A binding site that mixes lysines and arginines with exposed tyrosines poses a double problem: a partner must accommodate the charges while covering the rings, without stranding polar groups away from water. Such a site was the target here, on a GIY-YIG nuclease family protein from Jeotgalibacillus.

Target sequence: MERETDHYFYVLYCRDGSYYGGYTIDLDRRLEQHNAGTASKYTRTRRPVEMIHHEVFSTKREAMQAEYAFKKQTRRQKDRYLEERRECHASNSAKLSST

Starting binder, a 75-residue miniprotein: SRREYRRMRRQLRRLLREARRAGVSPAELRDAEDRVEDFVDFVEDYPGEVELIEDFSRSLVSALERLLRRAKRRQ

Computed backbone of the complex, before any changes:
Amino acid sequence: MERETDHYFYVLYCRDGSYYGGYTIDLDRRLEQHNAGTASKYTRTRRPVEMIHHEVFSTKREAMQAEYAFKKQTRRQKDRYLEERRECHASNSAKLSST
Amino acid sequence: SRREYRRMRRQLRRLLREARRAGVSPAELRDAEDRVEDFVDFVEDYPGEVELIEDFSRSLVSALERLLRRAKRRQ
Repeated sequence: MERETDHYFYVLYCRDGSYYGGYTIDLDRRLEQHNAGTASKYTRTRRPVEMIHHEVFSTKREAMQAEYAFKKQTRRQKDRYLEERRECHASNSAKLSST
Repeated sequence: SRREYRRMRRQLRRLLREARRAGVSPAELRDAEDRVEDFVDFVEDYPGEVELIEDFSRSLVSALERLLRRAKRRQ
């Protein structure tokens, strides 16, 4: 029987106010890697980063497509995307920086 | 191919220089620069995703050309 794992698309809020969308199978480990400066060149110079959003998928392809779709968006579109996800969850609002 | 990726990066960097010279707003230019940097990061993470890489590049070119057209109309 093949081992199945969850696949995550996630969003980081960087020190300079920018967003970074990424993929991982382990959210906690990936966040540690970003803040240690060993994950990506984009976030290394923009530390510390905070994980502000994630979505779970059953396949790598689906999670990667979500990452890709997010990366293509302008800042305004990314702000709207994240705001819509907060409203969908009916949870306490977490305001995103408008920088 | 690697040659195609280098060409895409050169084209994107050229368009960024043109946008800066055309007076695209600082906020829009910073966003575009961030997205191009993110594209380079994406290619490093997923070098075999040729179709997605090509689509991403085209999307960025289109976005930059739109910014340039808007900036030139102001002049």

Every structure and every effect on binding described here was computed, not measured. Each mutant was compared with the parent sequence, meaning the best design up to that point.

The first mutation was Ser59Thr, in the binder's third helix, where the serine only grazed target Lys72. Computed binding went up, and the mutant became the parent sequence. Thr59 rested against Lys72, probably because its extra methyl group could reach the lysine's hydrocarbon stem.

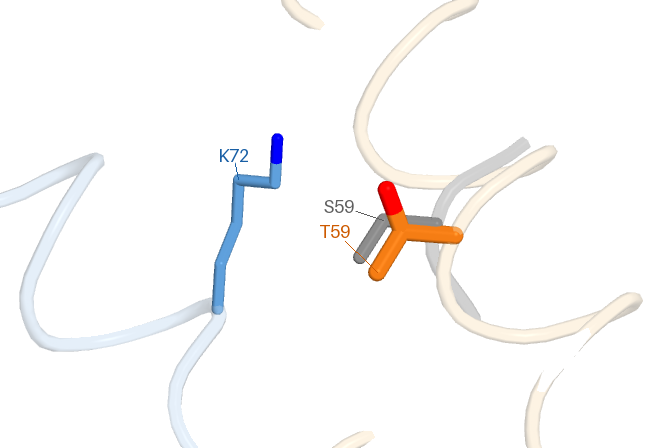
Ser59Thr beside target Lys72, with the old side chain gray, the new one orange and target residues blue. Only one of the repeated predictions is pictured each time, with dashes for its possible hydrogen bonds; some don't hold up in repeat predictions, and the text doesn't count them.

Gln11Arg/Tyr46His/Asp55Pro altered three regions. Gln11, in the first helix, had no stable contact. Tyr46, in the loop between the second and third helices, lay against target Met64 and Glu67 and hydrogen-bonded to the latter. Asp55, in the third helix, hydrogen-bonded to target Tyr68 and paired with Lys72. The mutant underperformed badly in silico. His46 kept the Glu67 bond and touched target Tyr23 and Met64, but Pro55 scarcely reached Tyr68. A helical proline was a plausible cause, though not an isolated one.

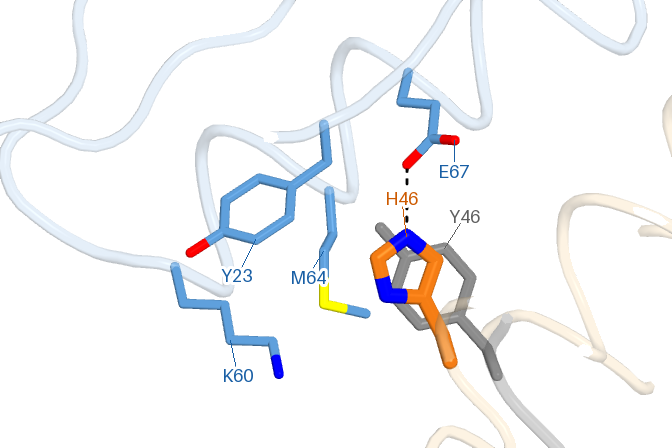
Tyr46His with target Tyr23, Lys60, Met64 and Glu67.

Asp45His replaced a second-helix carboxylate that sat near the like charge of target Glu67. It was predicted to improve binding and was kept. His45 hydrogen-bonded to target Arg30 and the Ala39 backbone and leaned on Ser40. Relief of repulsion and the new polar contacts may both have helped.

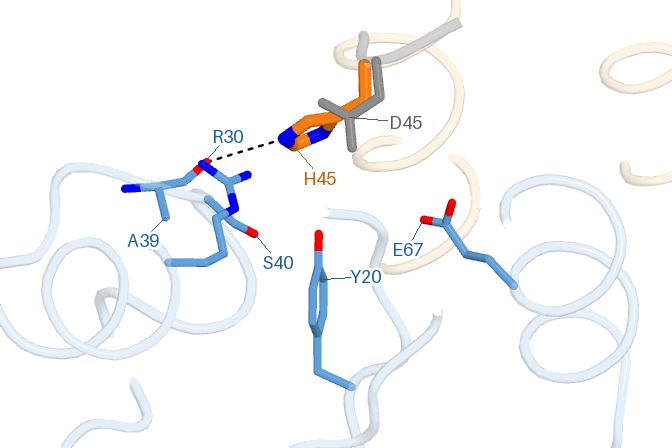
Asp45His with target Tyr20, Arg30, Ala39, Ser40 and Glu67.

Asp55Pro was then made alone, again removing the aspartate that engaged target Tyr68 and Lys72. The calculation strongly disfavored it and yielded no reliable complex. Proline lacks the amide hydrogen that a helix needs, so it probably distorted this part of the binding face.

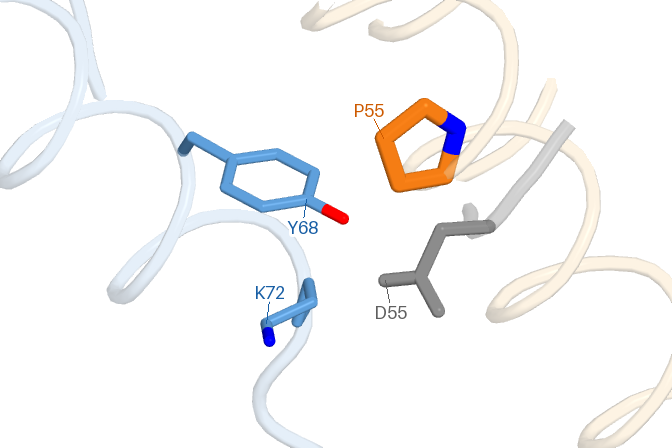
Asp55Pro with target Tyr68 and Lys72.

In Asp31Trp/Arg35Thr/Leu52Ile, the first two positions lay in the second helix, where Asp31 and Arg35 touched target Thr74 and hydrogen-bonded to the backbone of Arg75 and Lys72, respectively. Leu52, in the third helix, lay against target Tyr68. Computed binding fell steeply. With no dependable placement of the binder, the loss could not be assigned to any one mutation.

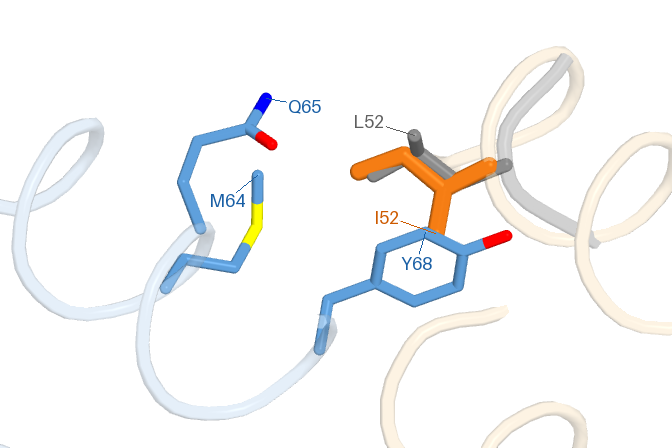
Leu52Ile with target Met64, Gln65 and Tyr68, the mutant laid onto the earlier design's pose.

Asp41Lys reversed a charge in the second helix, where the aspartate hydrogen-bonded to target Tyr20 and Ser40 and formed a salt bridge with Lys71. It was predicted to be very harmful. The new lysine retained only the Ser40 bond. Attraction to Lys71 had presumably turned into repulsion, compounding the loss of Tyr20.

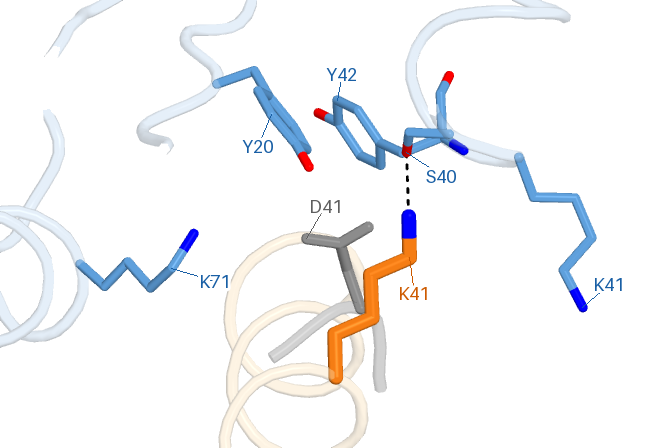
Asp41Lys with target Tyr20, Ser40, Lys41, Tyr42 and Lys71.

Arg30Met/Asp38Trp/Asp55Thr changed the binder's Arg30, which had no lasting contact, along with Asp38, which touched target Tyr42 and paired with Lys71, and Asp55, the partner of Tyr68 and Lys72. The mutant was predicted to impair binding severely, and its position on the target was uncertain. Tryptophan may have been too bulky for the middle of the second helix's binding face, but it was not tested alone.

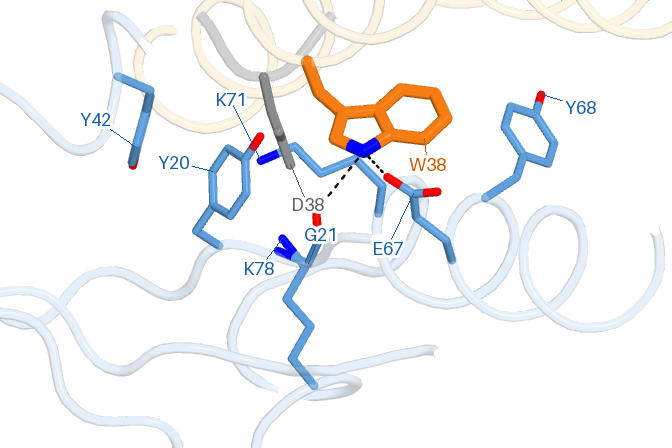
Asp38Trp with target Tyr20, Gly21, Tyr42, Glu67, Tyr68, Lys71 and Lys78.

Asp31Lys reversed another charge, at the residue lying against target Thr74 and Arg75. It was predicted to be harmless but offered no gain, so the parent sequence stood. Lys31 made no persistent contact, while binder Asp38 gained a salt bridge with target Lys78. The contacts at position 31 therefore seemed dispensable.

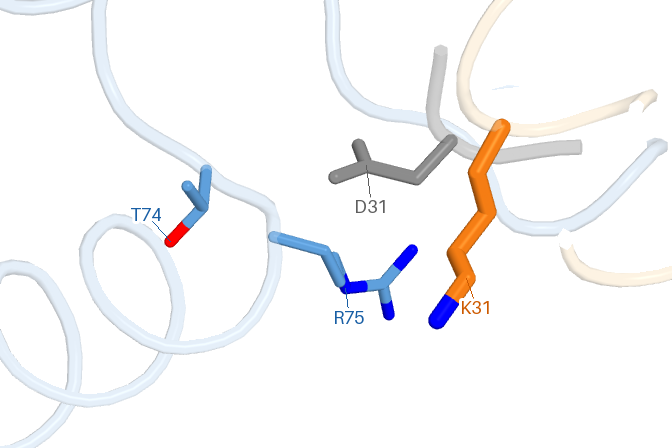
Asp31Lys with target Thr74 and Arg75.

His45Asp/Tyr46His/Asp55Pro removed the histidine that bonded to target Arg30 and Ala39, the tyrosine on Met64 and Glu67, and the aspartate on Tyr68 and Lys72. Computed binding went far down. Asp45 found target Tyr20 and Arg30, and His46 still bonded to Glu67, but Pro55 made little contact and binder Leu52 lost its backbone hydrogen bond to Tyr68. The proline, already damaging alone in silico, could have accounted for the result.

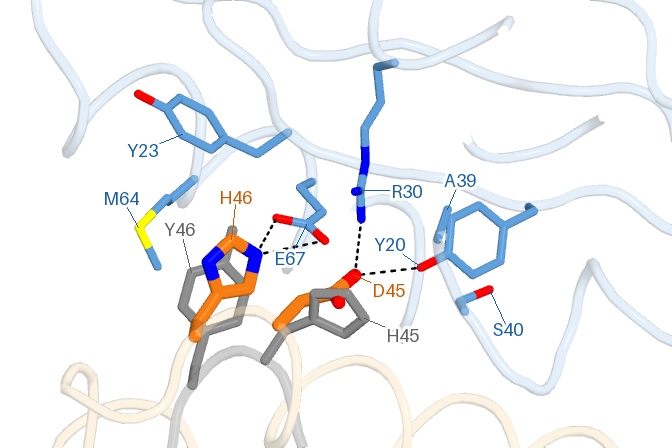
Tyr46His and His45Asp with target Tyr20, Tyr23, Arg30, Ala39, Ser40, Met64 and Glu67.

Arg30Ala/Arg35Ile/Glu44His lay wholly in the second helix. Binder Arg30 had no regular partner, Arg35 bonded to the target's Lys72 backbone, and Glu44 paired with target Lys41. The combination was heavily disfavored by the calculation, which could not settle on a bound arrangement. This was another set that removed Arg35, suggesting a role for it without establishing one.

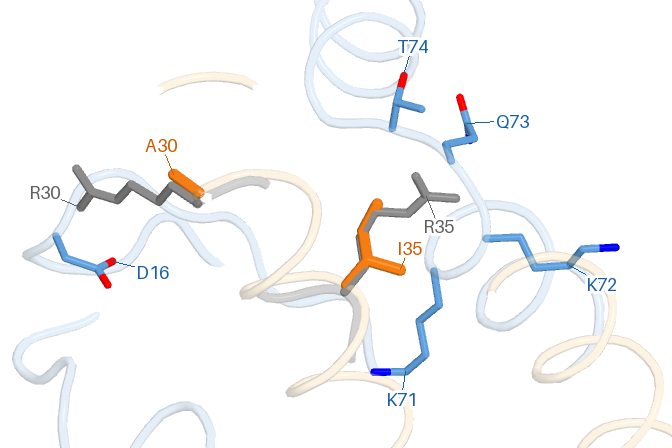
Arg35Ile and Arg30Ala with target Asp16, Lys71, Lys72, Gln73 and Thr74, the mutant laid onto the earlier design's pose.

Glu49Gln neutralized a loop residue that paired with target Arg61 and touched Met64. Computed binding was essentially unchanged, and the mutation was not retained. Gln49 kept the Met64 contact without the salt bridge, which may have contributed little because water competes well for exposed charges.

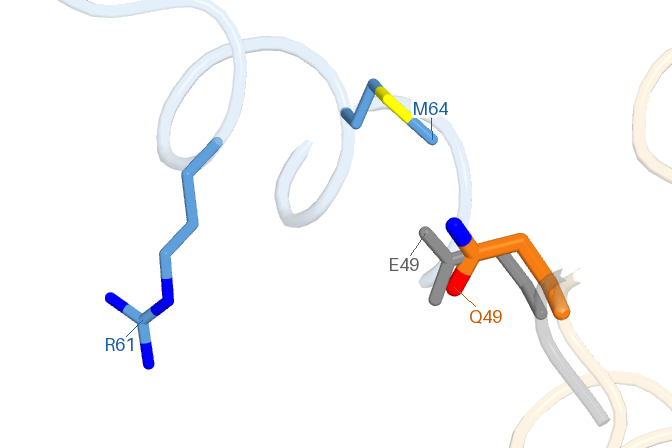
Glu49Gln with target Arg61 and Met64.

Glu37Ser shortened a second-helix side chain that lay on target Tyr42 and paired with Arg46. The mutant performed like the parent sequence in silico and did not replace it. Ser37 still touched Tyr42. The lost salt bridge was either minor or offset, perhaps by a new one between binder Asp38 and target Lys78.

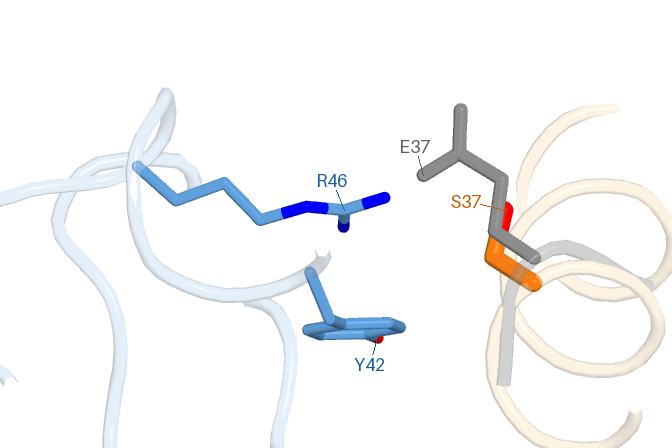
Glu37Ser with target Tyr42 and Arg46.

Asp38Asn/Asp55Gly/Arg58Ala removed the carboxylates paired with target Lys71 and Lys72, together with a third-helix arginine that had no stable contact. This mutant outperformed the parent sequence in silico and took its place. Asn38 still lay against Lys71, whereas Gly55 hardly met Tyr68. Elsewhere, binder Asp34 gained a hydrogen bond to target Tyr42 while leaving both Arg46 and the like-charged Asp16, and binder Arg35 reached target Gln73. The contacts did not clearly explain the gain, and no single mutation could be credited. The tolerance of glycine did suggest that proline's fault had been its backbone geometry rather than the loss of aspartate.

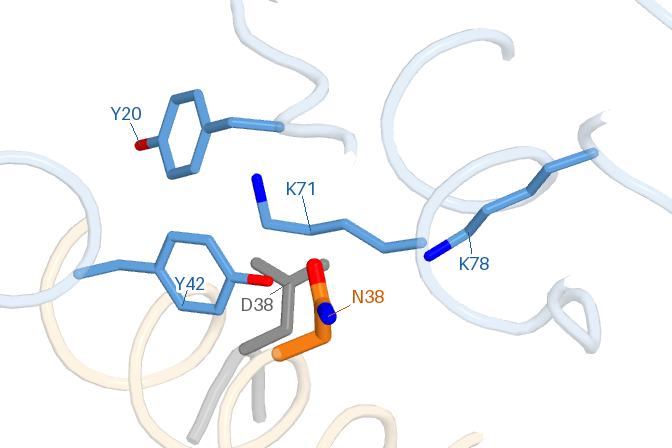
Asp38Asn with target Tyr20, Tyr42, Lys71 and Lys78.

Asn38Glu restored a negative charge at the residue resting on target Lys71. The calculation was indifferent, and asparagine stayed. Glu38 paired with target Lys71 and Lys78, touched Tyr42 and bonded to the Gly21 backbone, but binder Asp34 let go of Tyr42. That loss, or the cost of stripping water from a carboxylate, may have canceled the gains.

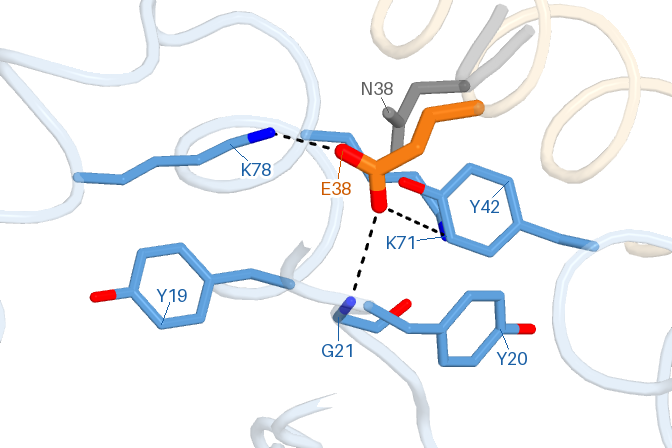
Asn38Glu with target Tyr19, Tyr20, Gly21, Tyr42, Lys71 and Lys78.

Asp34Lys reversed the charge of the second-helix residue now hydrogen-bonded to target Tyr42. It was predicted to impair binding greatly and was discarded. Lys34 lost Tyr42 and only brushed target Lys72, probably because a long cation was ill suited to such basic surroundings.

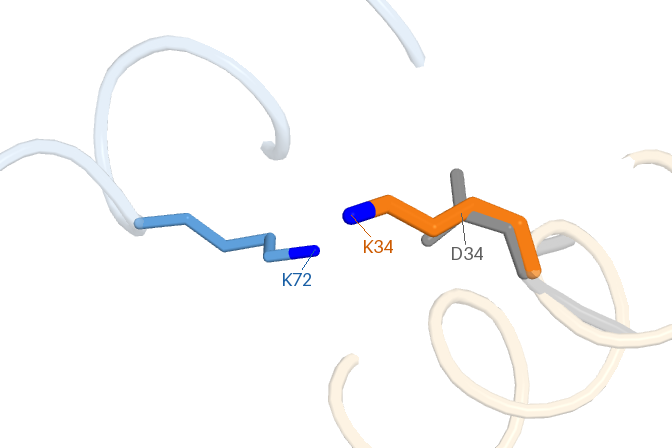
Asp34Lys with target Lys72, the old binder laid onto the new pose.

Phe56Trp enlarged a third-helix ring that lay against target Tyr68, Lys71 and Lys72. Computed binding went down, and phenylalanine was kept. Trp56 touched the same residues, but the backbone hydrogen bond to Tyr68 disappeared, as did binder Arg35's contacts with target Lys72 and Gln73. The larger ring may have nudged the binder out of register.

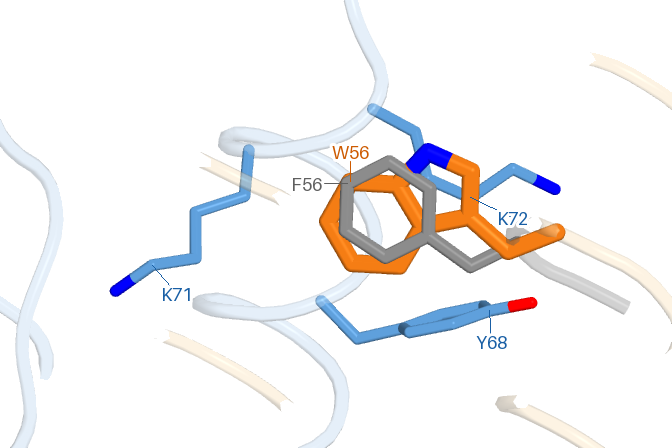
Phe56Trp with target Tyr68, Lys71 and Lys72.

The best design overall was thus Asp38Asn/Asp45His/Asp55Gly/Arg58Ala/Ser59Thr, which far outperformed the starting binder in silico and had a confidently modelled interface.

Final sequence: SRREYRRMRRQLRRLLREARRAGVSPAELRDAEDRVENFVDFVEHYPGEVELIEGFSATLVSALERLLRRAKRRQ

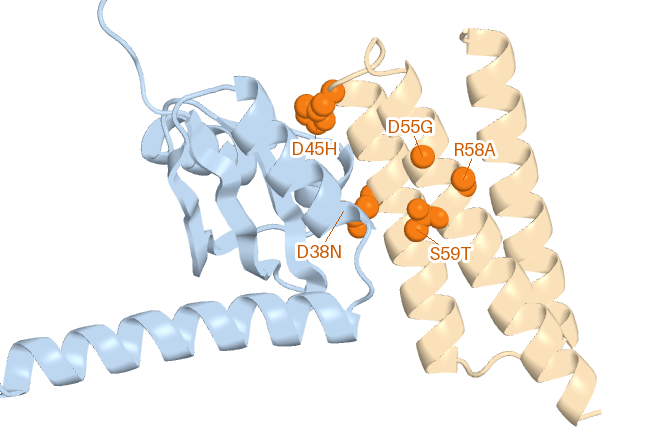
The final complex, with the target pale blue, the binder pale orange and side chains that differ from the start as orange spheres.

The predictions favored a binder that presented its second and third helices to this target. Acidic side chains suited binder position 41, facing target Tyr20 and Lys71, and position 34, facing Tyr42. Binder Phe42, Leu52 and Phe56 covered target Tyr68, with phenylalanine preferred to tryptophan at 56. Binder Tyr46 on target Met64 and Glu67, and Arg35 on the Lys72 backbone, also belonged to the interface, although neither was varied alone. Histidine at 45 and threonine at 59 were favored, even though neither held a steady contact in the final model. Negative charge appeared optional at binder positions 31, 37, 38, 49 and 55. What the calculations most clearly advised against was lysine at 34 or 41 and proline at 55.